Scientist: What surface of the target does this binder cover?

Colleague: The target is an ArsC family transcriptional regulator from Gammaproteobacteria. The binder, a nanobody, covers the end of its C-terminal helix, a neighboring strand and nearby loops. Every structure and binding effect we discuss is computed rather than measured.

Scientist: The target sequence is: MKMYGIPNCDTVRKARKFLESHDIDYEFHDFKKQGLDIDTIQTWLNKQPLDTLVNKRSTSWKQLSDEQKAALTSGSDLSVLTEMPTLIKRPVLEINASLLIGFSQAEYEELLN

The starting nanobody is: QVQLVESGGGLVQAGGSLRLSCAASRRTEGLFNMAWFRQAPGKEREFVAKINFVAKKKTYGDSVKGRFTISRDNAEYLVYLQMDSLKPEDTAVYYCAANDTIYNLRRAGYVMYWGQGTQVTVSS

The two are predicted to dock like this:
């Protein structure tokens, strides 16, 4: 199980606290410090649509050119997600066949079932 | 795809013990949950025991709690059901079940993978 995000983000702190308080093992990937590769992003997009992964109302999205937005939407160029990982909703929790995006206590409580 | 194969079923006298095994076609570390269900003739399939590999949590049906123990081996290819203090009411076909998603295995409708089953008969 691997969690991706930025450690100082409130949703990431809540998600980490949830896993740790239940003694759930996970690896943390700080995508600002360690980067994020395209193969990882493509794996996520096989499980979840782009609109779920990316916050199109964010300042980072509004800074994109129309060409960059079109390339993301078509899937022809995902490189901007590695260059501006703040476009990605946080955290991303990867559990084999499941991908949890953002933090929801109700959704995380399903891990305990 | 995961394939599940049960073994260890048989005939045992009341008060006896039996250990069922479920072999998975891949390491159980890649699965979210594994479980045992049972079905007696003319009855619906009933939850027996579950192991959640993420939460490291074991759950038991009320009728078997304190008598049955679910576990896995160190190689992570086998899950066991140790059945102690067996009763004639435990007579059933026992099924191994697994998910690789977060769905709750206590409900048979949420099971992604089933084994073929192994017969356990407890004589009085």
């Amino acid at each position: 199980m691997k969690m991706y995000g930025i450690p100082n983000c409130d949703t990431v702190r809540k998600a980490r606290k949830f896993l740790e308080s239940h003694d759930i093992d996970y690896e943390f990937h700080d995508f600002k410090k360690q980067g994020l590769d395209i193969d990882t992003i493509q794996t996520w997009l096989n499980k979840q649509p782009l609109d779920t992964l990316v916050n199109k109302r964010s300042t980072s999205w509004k800074q994109l050119s129309d060409e960059q937005k079109a390339a993301l939407t078509s899937g022809s160029d995902l490189s901007v997600l590695t260059e501006m990982p703040t476009l990605i909703k946080r955290p991303v929790l990867e559990i084999n066949a499941s991908l949890l995006i953002g933090f929801s206590q109700a959704e995380y409580e399903e891990l305990l079932n | 795809q995961v394939q599940l194969v049960e073994s260890g079923g048989g005939l045992v006298q009341a008060g006896g013990s039996l250990r069922l095994s479920c072999a998975a076609s891949r390491r159980t570390e890649g699965l979210f949950n594994m479980a045992w269900f049972r079905q007696a003739p003319g009855k619906e399939r009933e939850f027996v025991a579950k192991i959640n590999f993420v939460a490291k949590k074991k759950t038991y049906g009320d009728s078997v709690k304190g008598r049955f123990t679910i576990s896995r081996d160190n190689a992570e290819y086998l899950v066991y059901l140790q059945m102690d203090s067996l009763k004639p009411e435990d007579t059933a076909v026992y099924y191994c079940a697994a998910n690789d998603t977060i769905y709750n295995l206590r409900r048979a409708g949420y099971v992604m993978y089933w084994g073929q089953g192994t017969q356990v008969t407890v004589s009085s």

Numbering runs sequentially along each chain, without an antibody scheme. What happens when binder Gly30 goes to Asp and Asn33 to Gln, both in CDR1?

Colleague: This candidate is predicted to bind better and becomes the running best. Gly30 only grazes target Asn96, whereas Asp30 hydrogen-bonds to it through the backbone. Position 33 stays marginal against target Asn113. Elsewhere, binder Val54 and Ile102 gain packing against target Ile95, and binder Lys57 bonds to the backbone of target Leu112. Neither mutation can take the credit alone.

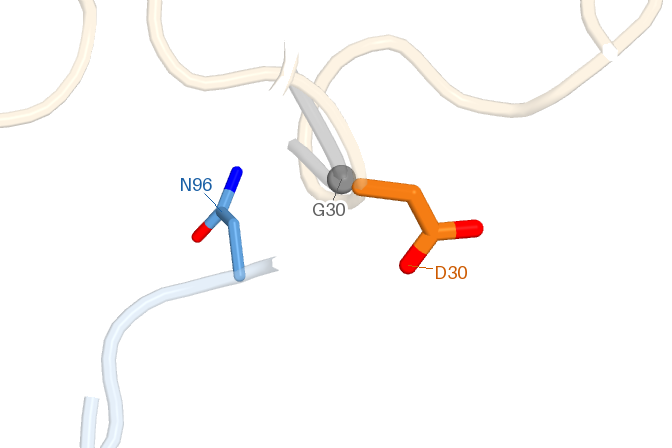
Gly30 to Asp beside target Asn96, with the old side chain gray, the new one orange and target residues blue. Throughout, dashed lines are the polar contacts of just the one model drawn; a bond that most other predictions lack is treated as absent in the text.

Scientist: What about binder Ala55 to Pro, in CDR2?

Colleague: It is strongly disfavored by the calculation. Ala55 rests against target Leu112, and with proline the binder cannot be placed reliably. Proline restricts the backbone and removes its amide hydrogen, which may distort this loop.

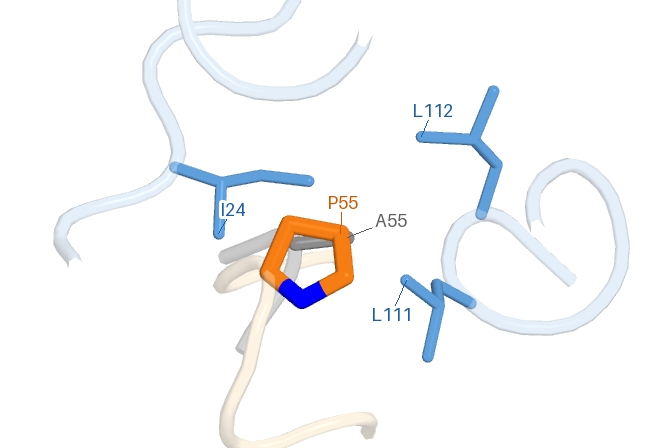
Ala55 to Pro, with target Ile24, Leu111 and Leu112.

Scientist: And binder Phe32 to Ile with Asp100 to Leu?

Colleague: The pair is predicted to be very damaging, and no dependable pose emerges. In the running best, Phe32 in CDR1 touches target Ile95 and Leu111, while Asp100 in CDR3 lies against target Ala97, hydrogen-bonded backbone to backbone. Either mutation could be responsible.

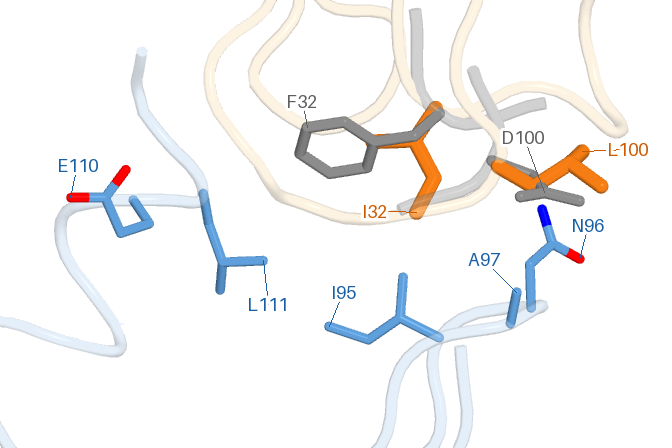
Phe32 to Ile and Asp100 to Leu, near target Ile95, Ala97 and Leu111.

Scientist: How do binder Lys50 to Tyr and Asn52 to Pro fare?

Colleague: They underperform badly in silico. These CDR2 residues hold the backbone of the target's tail, Lys50 bonding to target Asn113 and Asn52 to target Leu111 and Asn113. Proline cannot donate such bonds and tyrosine lacks lysine's charge, which may explain why the binder's placement becomes uncertain.

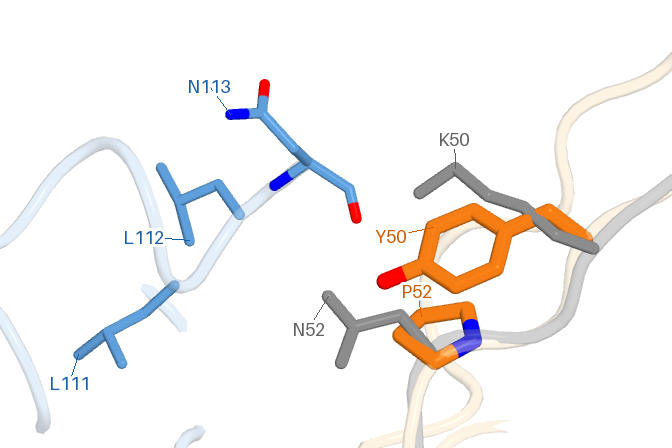
Lys50 to Tyr and Asn52 to Pro, laid onto the earlier pose beside target Leu111, Leu112 and Asn113.

Scientist: What does binder Ile102 to Phe do in CDR3?

Colleague: It is computed to be unfavorable. Isoleucine contacts target Ile95 and Ser98, with a backbone hydrogen bond to the latter. Phenylalanine reaches target Leu100, Glu110 and Leu111 but loses that bond, and both it and binder Val54 lose target Ile95. The ring may shift the loop's seating.

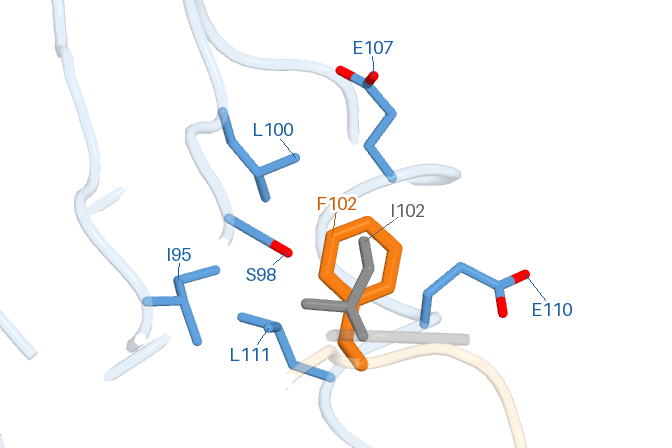
Ile102 to Phe among target Ile95, Ser98, Leu100, Glu110 and Leu111.

Scientist: And binder Phe32 to Asn?

Colleague: That is favored by the calculation and joins the running best. Packing against target Ile95 and Leu111 gives way to a hydrogen bond with target Asn96. Binder Val54 and Ile102 lose target Ile95, but Ile102 gains target Leu111, and binder Lys56 bonds to the backbone of target Asp23. A small amide seems to suit the target's polar loop.

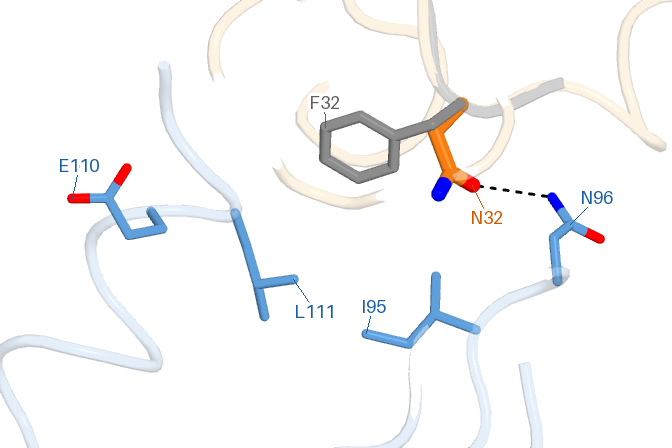
Phe32 to Asn, with target Ile95, Asn96 and Leu111.

Scientist: From there, what about binder Asn32 to Asp and Asp100 to Glu?

Colleague: This candidate is predicted to bind far worse, with no trustworthy pose. Aspartate lacks the amide donor that Asn32 may offer target Asn96, and the longer glutamate might disturb the backbone pairing with target Ala97. The effects cannot be separated.

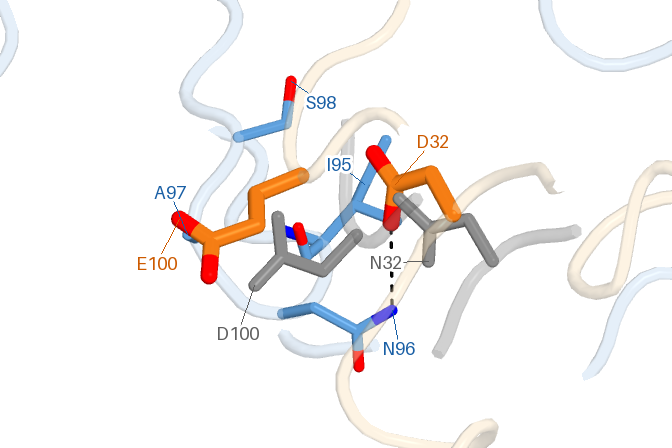
Asn32 to Asp and Asp100 to Glu, near target Asn96 and Ala97.

Scientist: Suppose binder Asn32 goes to Val and Ile102 to Thr?

Colleague: The combination is computed to be highly unfavorable, leaving the binding mode unresolved. Valine's side chain cannot hydrogen-bond to target Asn96, and threonine offers less nonpolar surface where Ile102 meets target Leu100, Glu110 and Leu111. Both losses may matter.

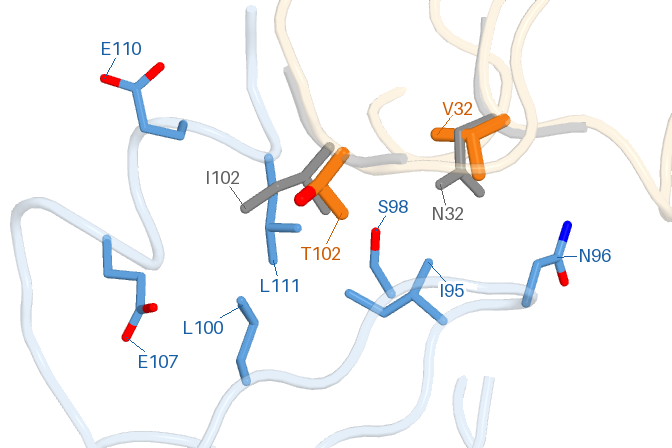
Asn32 to Val and Ile102 to Thr, with target Asn96, Ser98, Leu100 and Leu111.

Scientist: What of binder Thr101 to Glu?

Colleague: It underperforms by a wide margin in silico. Threonine only brushes target Ala97 and Ser98. Glutamate settles against that alanine, while binder Ile102 loses target Leu111. These small shifts do not explain so large a drop.

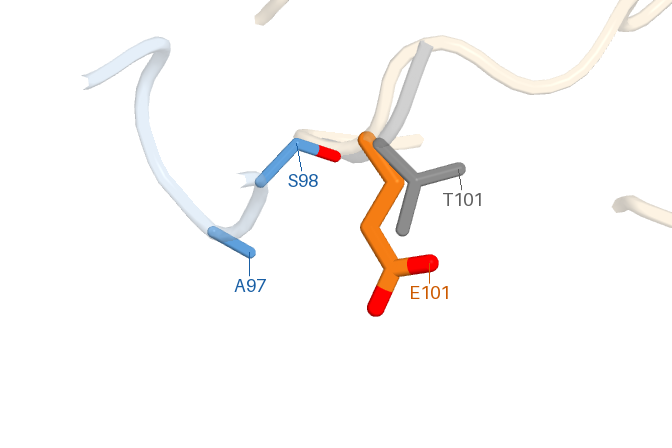
Thr101 to Glu beside target Ala97 and Ser98.

Scientist: And binder Asp30 to Tyr with Leu31 to Tyr?

Colleague: They are predicted to be tolerated, with no real gain, so the running best stands. Position 30 keeps its bond to target Asn96, presumably because it uses the backbone, and position 31 still only skims that residue.

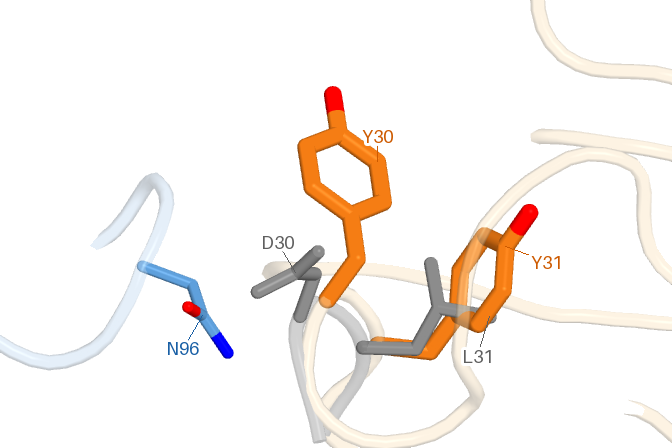
Asp30 to Tyr and Leu31 to Tyr beside target Asn96.

Scientist: How about binder Lys56 to Ile?

Colleague: That is predicted to be severely damaging. Lysine forms salt bridges with target Asp23 and Asp25 and bonds to the former's backbone. Isoleucine's side chain can do neither, and no convincing pose remains, suggesting that this acidic loop needs a positive partner.

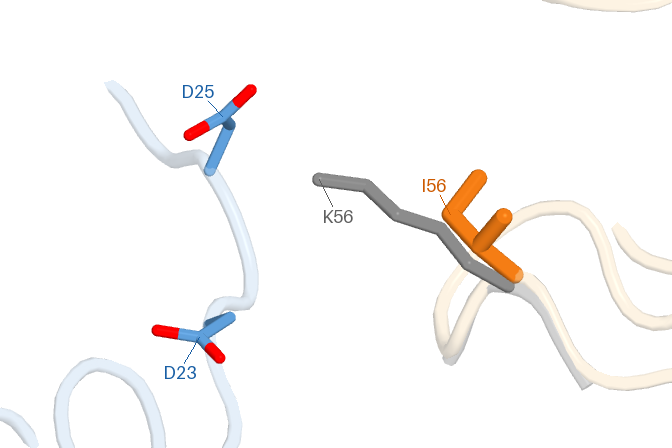
Lys56 to Ile, with target Asp23 and Asp25.

Scientist: What follows from binder Leu31 to Val and Ile102 to Leu?

Colleague: The candidate is predicted to bind about equally well and is not kept. Position 31 stays peripheral. Leu102 adds packing against target Ile95 and Ser98, and its backbone bond moves from target Ser98 to Asn113. Nearby backbone bonds also rearrange, so gains and losses may cancel.

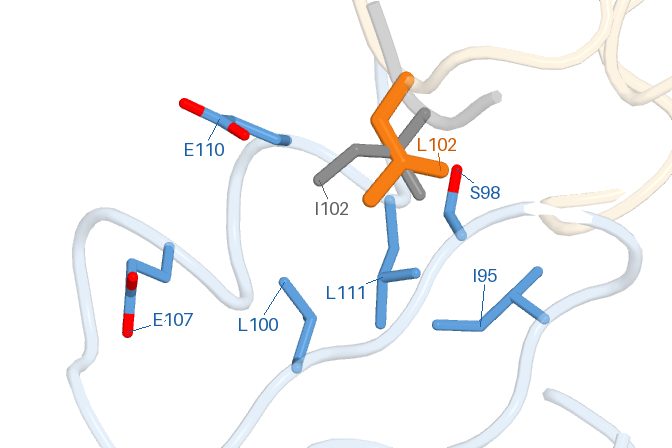
Ile102 to Leu among target Ile95, Ser98, Leu100 and Leu111.

Scientist: And binder Lys50 to Asn with Val54 to Tyr?

Colleague: The calculation heavily disfavors them and gives no reliable placement. Asparagine may be too short to reach the backbone of target Asn113, and tyrosine may crowd the spot where valine meets target Met1 and Ile24.

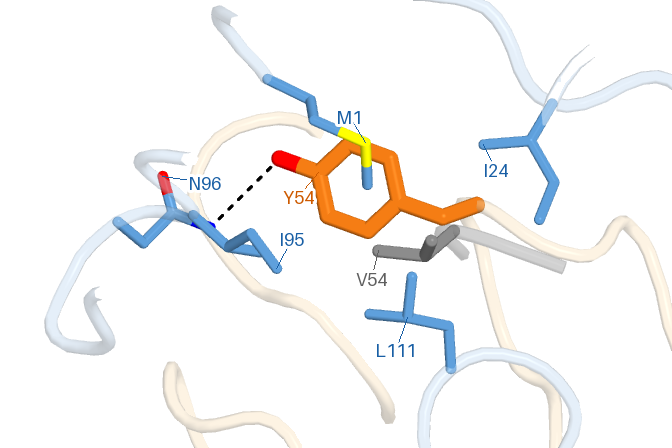
Val54 to Tyr, with target Met1, Ile24, Ile95 and Leu111.

Scientist: What about binder Gln33 to Tyr and Asn104 to Ser?

Colleague: This pair is predicted to bind worse. Gln33 grazes target Asn113 and Asn104, in CDR3, leans on it, but neither replacement keeps a consistent contact. Binder Asp30 also loses its bond to target Asn96, and binder Val54 trades target Met1 for Ile95.

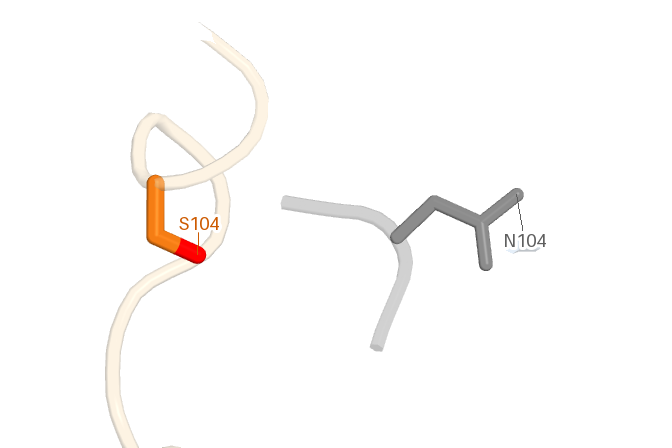
Asn104 to Ser, with the old binder laid onto the new pose and no target residue close enough to draw.

Scientist: And binder Val54 to Ile with Asn104 to Asp?

Colleague: Together they outperform the running best in silico, and both are carried forward. Isoleucine keeps valine's contacts with target Met1 and Ile24 and also reaches target Ile95 and Leu111. Asp104 still rests on target Asn113, and binder Ile102 regains target Ile95. Fuller hydrophobic packing is a plausible cause, though neither mutation is isolated.

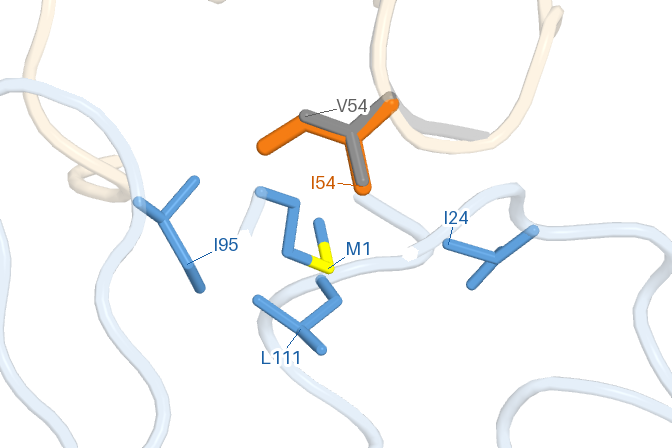
Val54 to Ile among target Met1, Ile24, Ile95 and Leu111.

Scientist: What if binder Ile54 returns to Val and Asp100 goes to Asn?

Colleague: That is computed to be roughly neutral, so the running best stays. Valine gives up target Ile95 and Leu111, while Asn100 preserves the backbone pairing with target Ala97. Either isoleucine's extra reach matters little, or asparagine compensates.

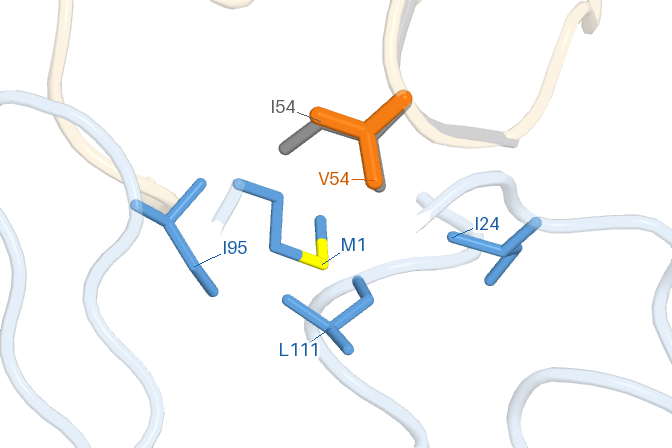
Ile54 to Val, with target Met1, Ile24, Ile95 and Leu111.

Scientist: How do binder Asn52 to Gln and Asp100 to His compare?

Colleague: They are predicted to bind much worse, without a credible pose. Glutamine keeps the amide but may overshoot the backbone of target Leu111 and Asn113, while histidine may fit poorly against target Ala97.

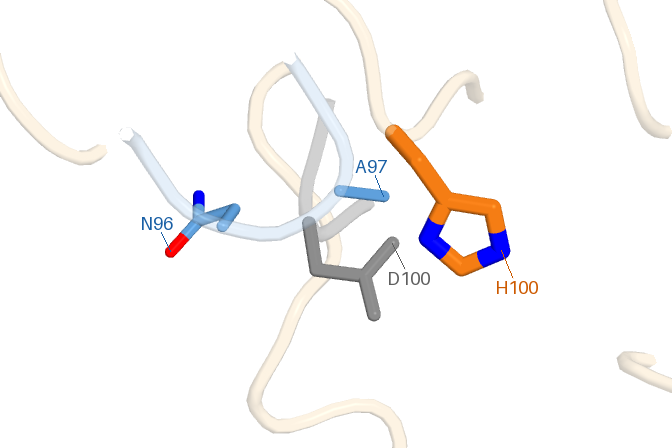
Asp100 to His beside target Asn96 and Ala97.

Scientist: And binder Ile54 to Thr with Asp104 to Gly?

Colleague: The calculation strongly disfavors this candidate. Threonine retains target Ile24 and Ile95 but loses Met1 and Leu111 from that cluster, and glycine scarcely reaches target Asn113. New polar contacts from binder Gln33 and Lys56 apparently cannot offset the thinner packing.

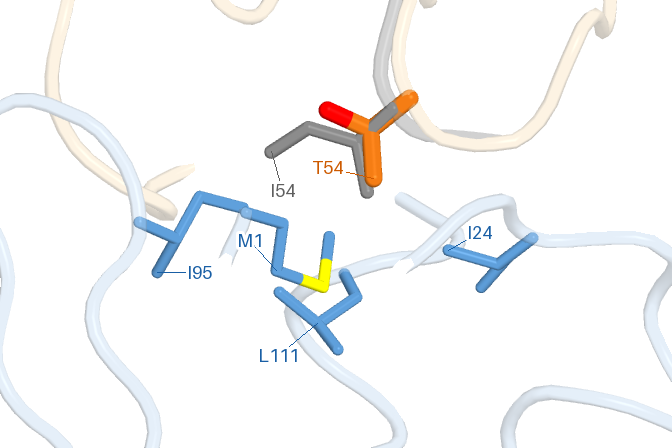
Ile54 to Thr among target Met1, Ile24, Ile95 and Leu111.

Scientist: What about binder Asn52 to Phe and Asp100 to Ala?

Colleague: They are computed to be very unfavorable. The binder adopts a different pose, with Phe52 against target Glu20 and Asp23 instead of bonding to the target's tail. Ala100 loses target Ala97 and finds no stable partner.

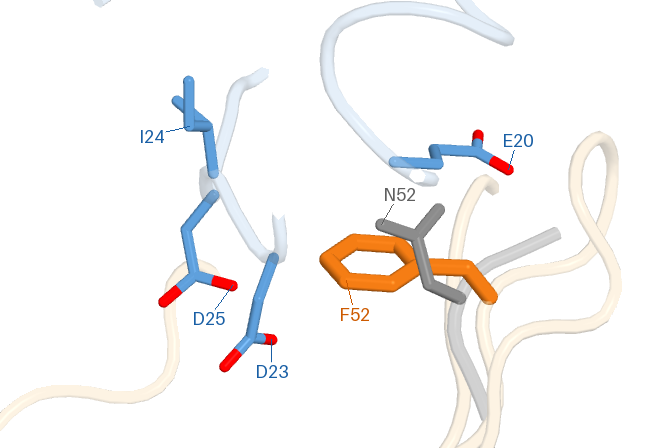
Asn52 to Phe, with the old binder laid onto the new pose near target Glu20, Asp23, Ile24 and Asp25.

Scientist: Which design is best overall?

Colleague: The one carrying Gly30 to Asp, Phe32 to Asn, Asn33 to Gln, Val54 to Ile and Asn104 to Asp. It is predicted to bind far better than the start, with moderate confidence in its interface.

Its sequence is: QVQLVESGGGLVQAGGSLRLSCAASRRTEDLNQMAWFRQAPGKEREFVAKINFIAKKKTYGDSVKGRFTISRDNAEYLVYLQMDSLKPEDTAVYYCAANDTIYDLRRAGYVMYWGQGTQVTVSS

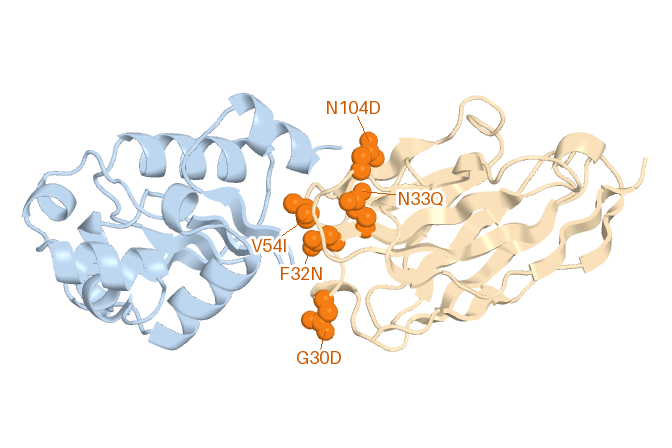
The whole final complex, with the target pale blue, the binder pale orange and side chains that differ from the start as orange spheres.

Scientist: So what does this target want from a binder?

Colleague: The predictions favor aliphatic packing surrounded by well-placed polar groups. Binder position 54 suits isoleucine or valine against target Met1 and Ile24, and position 102 suits isoleucine or leucine against target Ile95, Leu100 and Leu111. Binder Lys50, Asn52 and Lys57 donate hydrogen bonds to the backbone of the target's tail, with binder Ala55 and Asp104 packed alongside. Binder Lys56 supplies positive charge to target Asp25, binder Asn32 offers an amide to target Asn96, and aspartate or asparagine at binder position 100 keeps the backbone pairing with target Ala97. Binder positions 30 and 31 appear permissive.

Within the binder, the predictions argue against proline at 55, losing the lysine at 56, glutamate at 101 and phenylalanine at 102. Replacing Lys50 or Asn52, putting tyrosine or threonine at 54, or shrinking 104 also looks risky, though that evidence comes only from paired mutations.